# Side-chain replacements in a minibinder for phosphoglycerate mutase

The target was a bacterial 2,3-diphosphoglycerate-dependent phosphoglycerate mutase.

Target sequence: MQLVLNGWHKNVQIFTDSRIRERDYGDLTGLNKDALARIDPKDFELWHRSYDTPPPNGESIKNVEVRVLDFLNEIIPTWEKDDIIFISTHGNSIRPMRRYFEHLSIPEMCSFEHAPGKIYSYNI

Starting binder: QRPKNIYLMPVDEDERKALWYRARGFSSLLRRLYRRIEEFNKREDSEEGRKEFAKFFKEFIEDALEAQ

The two are predicted to dock like this:
């Protein structure tokens, strides 16, 4: 039996936005992060959870926050009270979103560990 | 008490595109989606529960993308 979802398209809009894409790891793109941490732990620590330090040719967490906040500041005023909003993105874009909605400090934003499958929810 | 209306949904798969969506207007389907998310958030965290929700949500998103 077909899911009831066949009729919902008129009430749900789906968007992409480059500002909420995964953190750019630059030269380290596609490499195993656990292996990088074992091979060169000092270098890994300099960029992985540091706010200001990017991997070579990549983004720091601060860089991601700048573009994510730009997105939120543009998009949130377009939301209506009865809207239901889902944002599906990668962990390092979730960090500044949690900071925005929960008022996390920069250290809290950078240090928390995602629980797999955890969904964060808020009212606005 | 007013239900939550903003959900941040982390993805673990590197190939999964980042996206957001807005559900606007009355729909029994959206009420079912909302209830399913609330039920998931009330359960104790378990790998089985996360897999069940991920499967449900993937089907929901894939159906929506095919309709566009």
């Amino acid at each position: 039996m077909q899911l009831v979802l066949n009729g919902w398209h008129k009430n749900v809009q789906i968007f992409t936005d480059s500002r909420i894409r995964e953190r750019d790891y630059g030269d380290l793109t596609g490499l195993n992060k656990d292996a990088l941490a074992r091979i060169d732990p000092k270098d890994f620590e300099l960029w992985h959870r540091s706010y200001d330090t990017p991997p070579p040719n990549g983004e720091s967490i601060k860089n991601v926050e700048v573009r994510v906040l730009d997105f939120l500041n543009e998009i949130i005023p377009t939301w209506e009270k009865d809207d239901i909003i889902f944002i599906s993105t990668h962990g390092n874009s979730i960090r500044p979103m949690r900071r925005y909605f929960e008022h996390l400090s920069i250290p809290e934003m950078c240090s928390f560990e995602h629980a797999p499958g955890k969904i964060y929810s808020y009212n606005i | 008490q007013r239900p939550k209306n903003i959900y941040l949904m982390p993805v673990d798969e590197d190939e999964r595109k980042a996206l957001w969506y807005r559900a606007r207007g009355f729909s029994s389907l959206l009420r079912r989606l909302y209830r399913r998310i609330e039920e998931f958030n009330k359960r104790e965290d378990s790998e089985e529960g996360r897999k069940e929700f991920a499967k449900f949500f993937k089907e929901f998103i894939e159906d929506a993308l095919e309709a566009q």

Every structure and binding outcome described here was computed, not measured.

1. Should K4->V + A18->P + L29->A be adopted, the prediction ran, the target would be held more tightly. In the binder's first strand, K4 had lain against target S121 and Y122; V4 instead met W79 and D83 and paired backbones with I124. Binder P18 added target R21 to its loop contacts, while helix position 29 lost target W8. Nonpolar valine plausibly suited the tryptophan, although no replacement was tested alone. This mutant became the parent sequence.

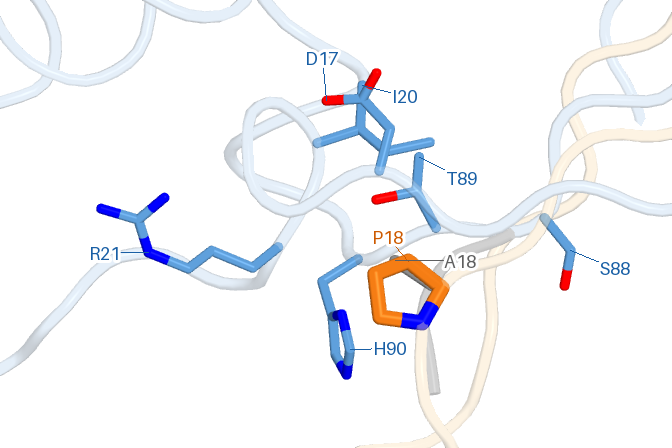
A18->P near target I20, R21 and T89, with the old side chain gray, the new one orange and target residues blue. Dashes in these pictures mark polar contacts in a single prediction; a bond that most other predictions lack is treated as absent in the text.

2. For the binder, N5->D + D14->N + R50->E meant far weaker predicted binding. D5 kept its strand pairing and hydrogen-bonded to target N123, but left I84. Binder position 14 lost a marginal contact with target H90. In the second helix, E50 traded packing on target P116 and G117 for a salt bridge with K118, which apparently could not offset the losses.

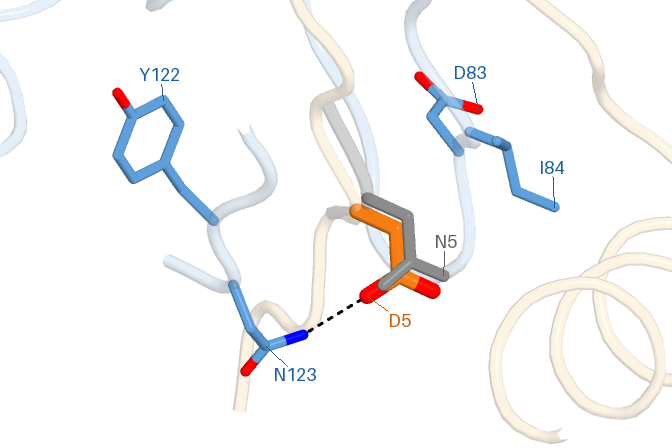
N5->D beside target D83, I84 and N123.

3. If N41->G + Q68->S was introduced, the binder was expected to bind far worse. Its N41 and Q68 had hydrogen-bonded to the target backbone at I119 and V12, respectively. G41 made no lasting contact, and S68 moved to target W8. Glycine may also have destabilized the first helix.

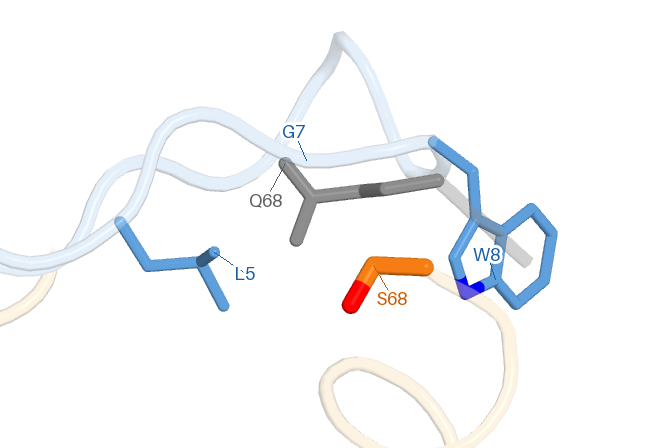
Q68->S near target L5, G7 and W8, with the old binder superimposed on the new pose.

4. Following R2->Q + R16->K + A67->I, the binder was predicted to bind less tightly. Its R2 had formed a salt bridge and backbone bond with target D82, whereas neutral Q2 only rested on N123. K16, like the arginine, grazed target H90, and I67 reached target L5. The lost charge pair was a plausible cause.

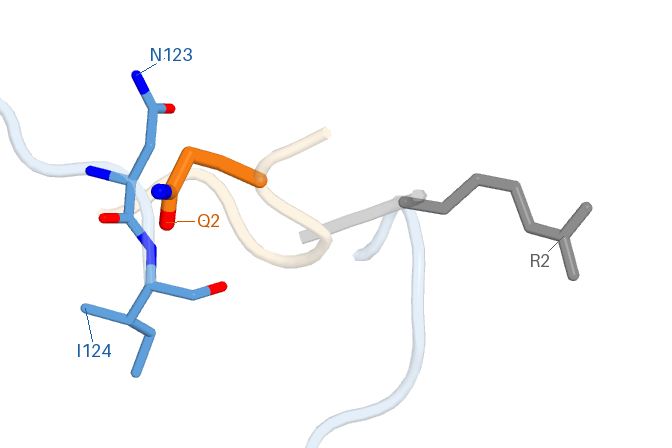
R2->Q near target N123 and I124, with the old binder superimposed on the new pose.

5. Provided M9->R + L30->F + L33->R was present, the modelled hold loosened. Binder R9 kept its strand pairing and target I119 but lost F86 and S88. In the first helix, F30 only brushed target I84, and R33 gave up F86. Charged side chains probably suited this nonpolar patch poorly.

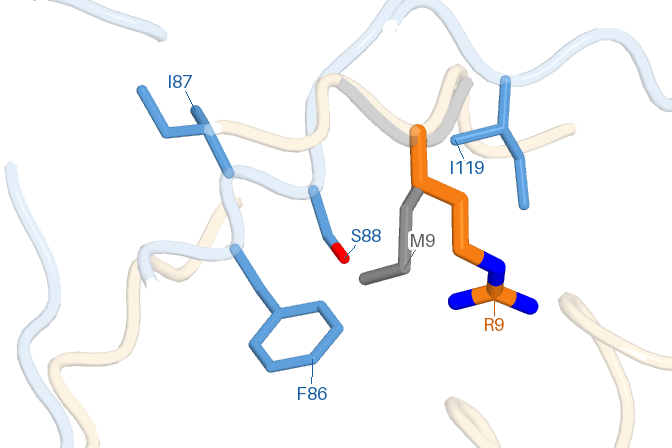
M9->R beside target F86, S88 and I119.

6. Were Y21->W + F26->D + Q68->S adopted, the target was expected to be held more weakly. In the binder's second strand, W21 retained target I14 and F86 and added V12. However, D26 lost the phenylalanine's packing on target W8, and S68 lost N11 and V12. These losses may have outweighed the larger ring's gain.

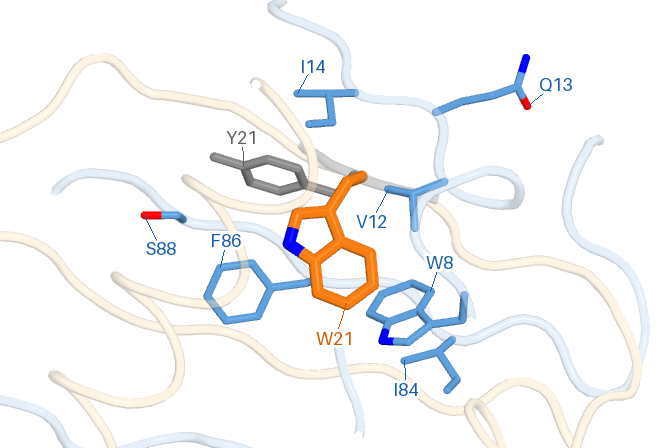
Y21->W beside target V12, I14 and F86.

7. The combination I6->V + L8->I + F57->L made predicted binding far worse. No reliable pose emerged, so the new contacts were unknown. Binder I6 and L8 had filled a hydrophobic surface including target W79, I87, M97 and Y122, while F57 covered F86. Smaller or differently branched side chains may have fitted less well.

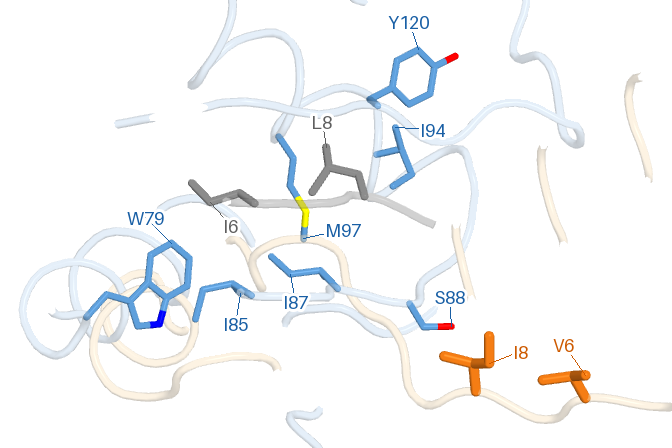
L8->I and I6->V near target W79, I87 and M97, with the mutant superimposed on the earlier pose.

8. If M9->W + F40->V + L65->Y was introduced, computed binding was far weaker. Binder W9, like R9 earlier, lost target F86 and S88, suggesting that flexible, nonpolar methionine fitted better. The shorter V40 no longer reached target G117, K118 or I119, and Y65 exchanged packing on target V12 for a glancing contact with I14.

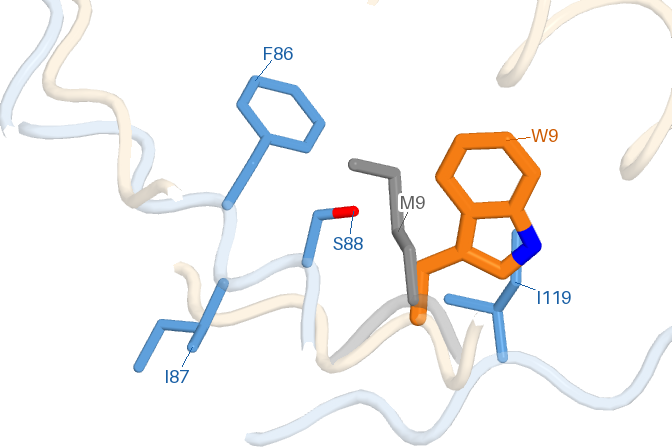
M9->W beside target F86, S88 and I119.

9. Following Q1->M + Y21->W + L65->M, the binder was expected to bind far less tightly, and its placement was uncertain. Previously its Q1 had skimmed target K81, Y21 had covered I14 and F86, and L65 had met V12. Because W21 had been accommodated in mutant 6, the contacts offered no clear explanation.

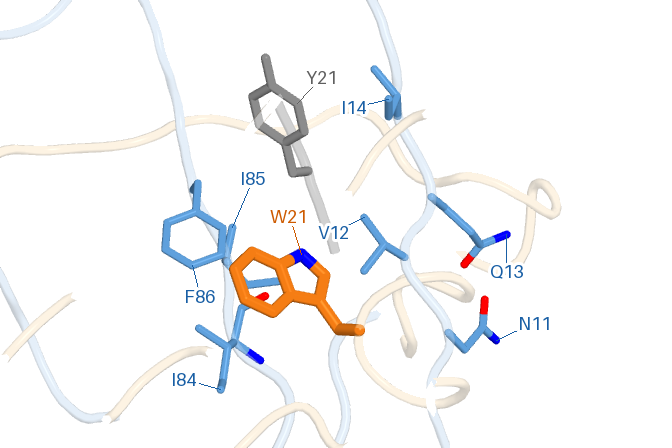
Y21->W near target V12, I14 and F86, with the mutant superimposed on the earlier pose.

10. With W20->L + R22->L + F40->L present, the predicted hold loosened greatly, leaving no dependable pose. Binder W20 had spanned target F15, F71, I75, W79, I85 and I87; R22 had hydrogen-bonded to Q13; and F40 had covered G117 through I119. Leucine could not supply arginine's side-chain bond, but the three effects could not be separated.

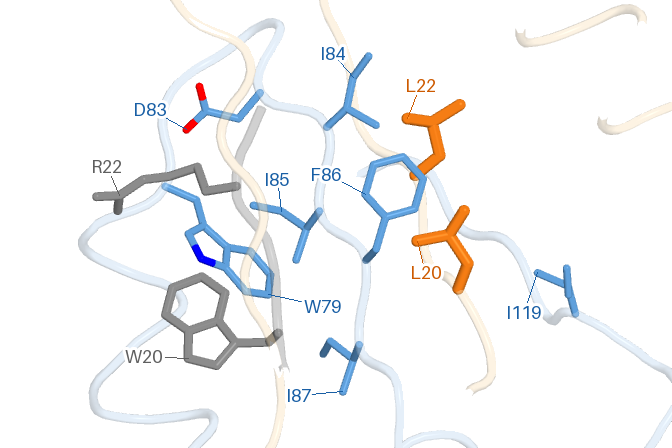
W20->L and R22->L near target W79, D83 and I85, with the mutant superimposed on the earlier pose.

11. Should W20->I + A23->G be adopted, the model indicated, the target would be held more tightly. The binder's new isoleucine kept target F15, F71 and I87, released I75, W79 and I85, and gained T16 and I20. Binder G23 preserved backbone pairing with target I84, while P10 newly engaged I94 and G117. Smaller side chains may have let the strands settle differently. This mutant became the parent sequence.

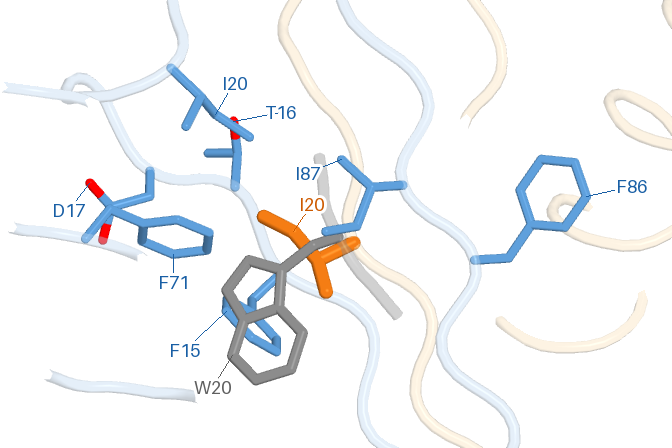
W20->I among target F15, T16, I20, F71 and I87.

12. For the binder, M9->V + L19->F + R22->Y meant far weaker computed binding. V9 lost target F86 and G117 while gaining S88, and F19 lost I14. Y22 added packing on target F15 and W79 but forfeited arginine's salt bridge with D83 and side-chain hydrogen bonds to Q13 and T78. A ring seemed a poor substitute beside these polar groups.

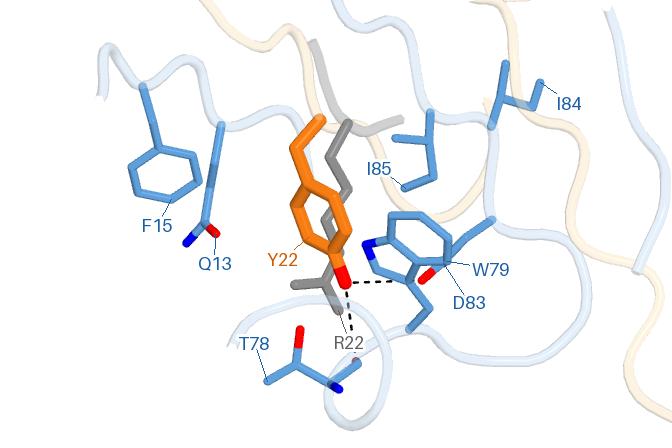
R22->Y beside target Q13, F15, W79 and D83.

13. If I6->L + Y21->F + L30->A was introduced, the binder was predicted to bind better. Its L6 kept target W79, F101, Y122 and I124 and added I85 and I87, perhaps because leucine branches farther from the backbone. F21 kept target V12 and I14 but ceased packing on F86. A30 sat against target I84, which leucine had only grazed. This mutant became the parent sequence.

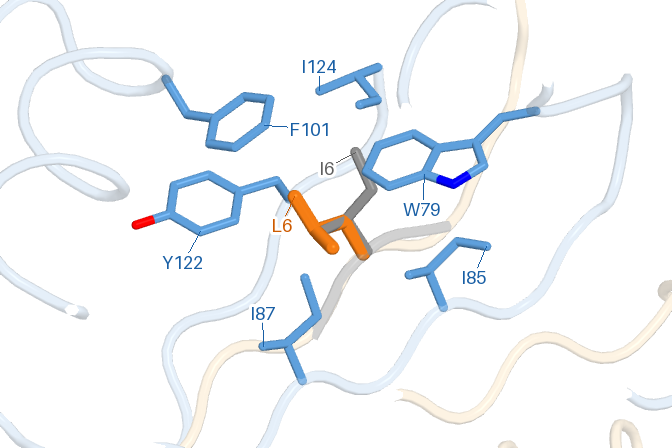
I6->L among target W79, I85, I87, F101 and Y122.

14. Following P10->S + G23->I, modelled binding was far less tight. Binder S10 hydrogen-bonded to the backbone of target A115 but lost proline's packing on I94, H114 and Y120, probably a poor exchange. Binder I23 kept its backbone bond to target I84, while neighboring R22 lost its salt bridge with D83.

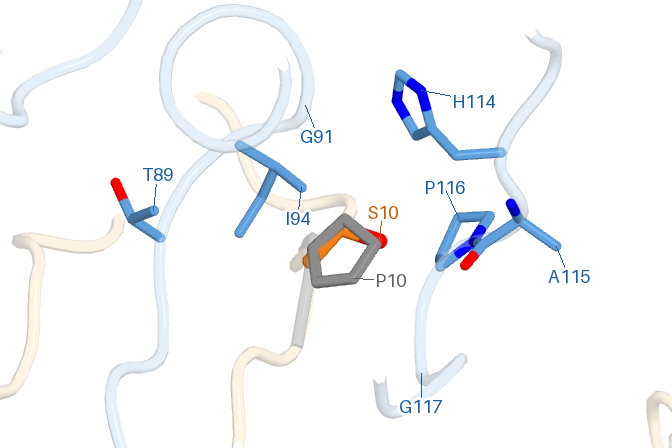
P10->S near target I94, H114, A115 and G117.

15. Provided V4->E + L8->V was present, the hold was expected to loosen. Binder E4 left target W79, D83 and I124 for S121 and Y122, much where the original lysine had lain, suggesting that charged residues did not suit valine's site. The shorter V8 kept target M97 and gained I94 but lost I87 and Y122.

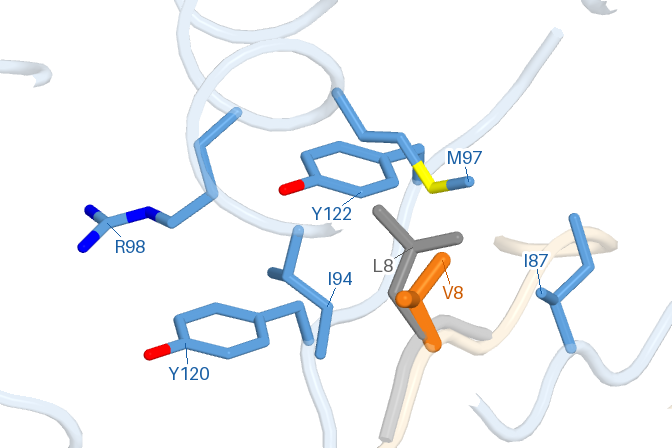
L8->V near target I87, I94, M97 and Y122.

16. Were V11->A + E13->D + A30->L adopted, the target was predicted to be held far more weakly. In the binder's loop, A11 kept target T89 but, presumably too short, lost S88 and H90. D13 remained marginal at target H90, and L30 shifted from target I84 to V12. These modest changes only partly explained so large a decline.

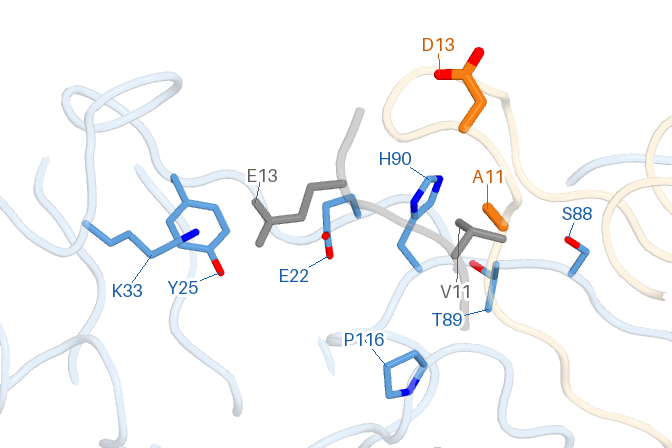
V11->A and E13->D near target S88, T89 and H90.

17. The pair N5->Y + Y34->M left predicted binding about the same. Binder Y5 lost the hydrogen bond to target N123, added packing on F86, I119 and S121, and shifted one backbone pairing from D83 to I87. M34 kept target I84. The aromatic gains may have been offset as binder P3 and V4 lost contacts. The parent sequence was retained.

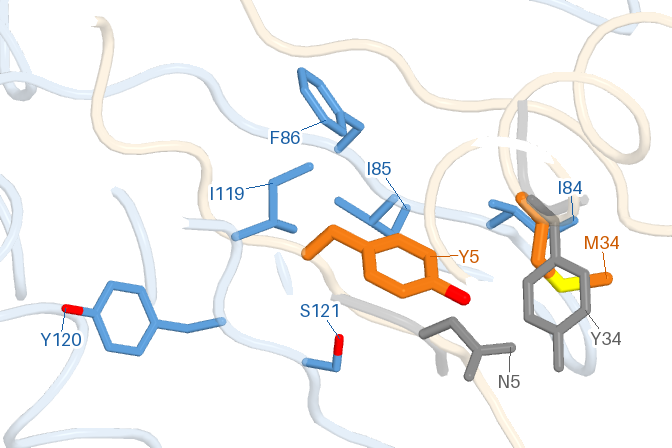
N5->Y and Y34->M near target I84, F86 and I119, with the old binder superimposed on the new pose.

The best design was mutant 13, which carried K4->V + I6->L + A18->P + W20->I + Y21->F + A23->G + L29->A + L30->A. It was predicted to bind far better than the starting binder, through a confidently modelled interface.

Final binder: QRPVNLYLMPVDEDERKPLIFRGRGFSSAARRLYRRIEEFNKREDSEEGRKEFAKFFKEFIEDALEAQ

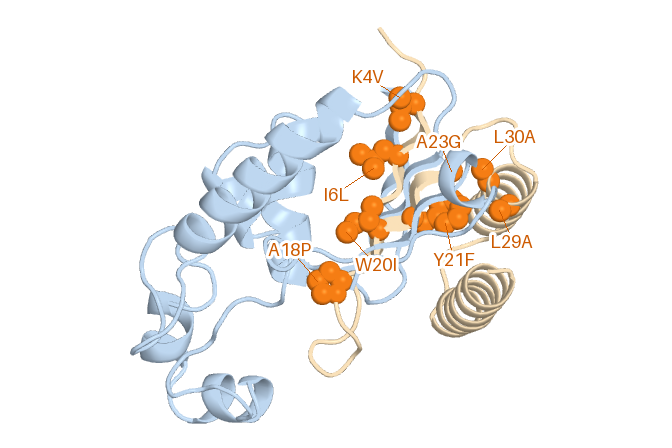
The final complex, with the target pale blue, the binder pale orange and side chains differing from the start as orange spheres.

The predictions favored two binder strands pairing with the target backbone, chiefly along D83 to T89, Y120 to I124, and Q13 to F15. Aliphatic side chains suited the hydrophobic surface: binder V4 at target W79, L6 at I85 and F101, L8 at I87 and M97, and I20 at F15 and F71. Binder M9, L33, F53 and F57 covered target F86, F21 met V12 and I14, and F40 met I119. Binder P10 and V11 supplied compact packing at target I94 and H90, and R22 and R24 supplied positive charge for target D83 and E80. Small residues were favored at binder positions 23 and 30.

Since replacements always came in groups, the cautions remained inferences. The predictions argued against charge at binder positions 4, 9 and 33, shorter side chains at 8, 10, 11, 40 and 41, and the loss of M9 or R22.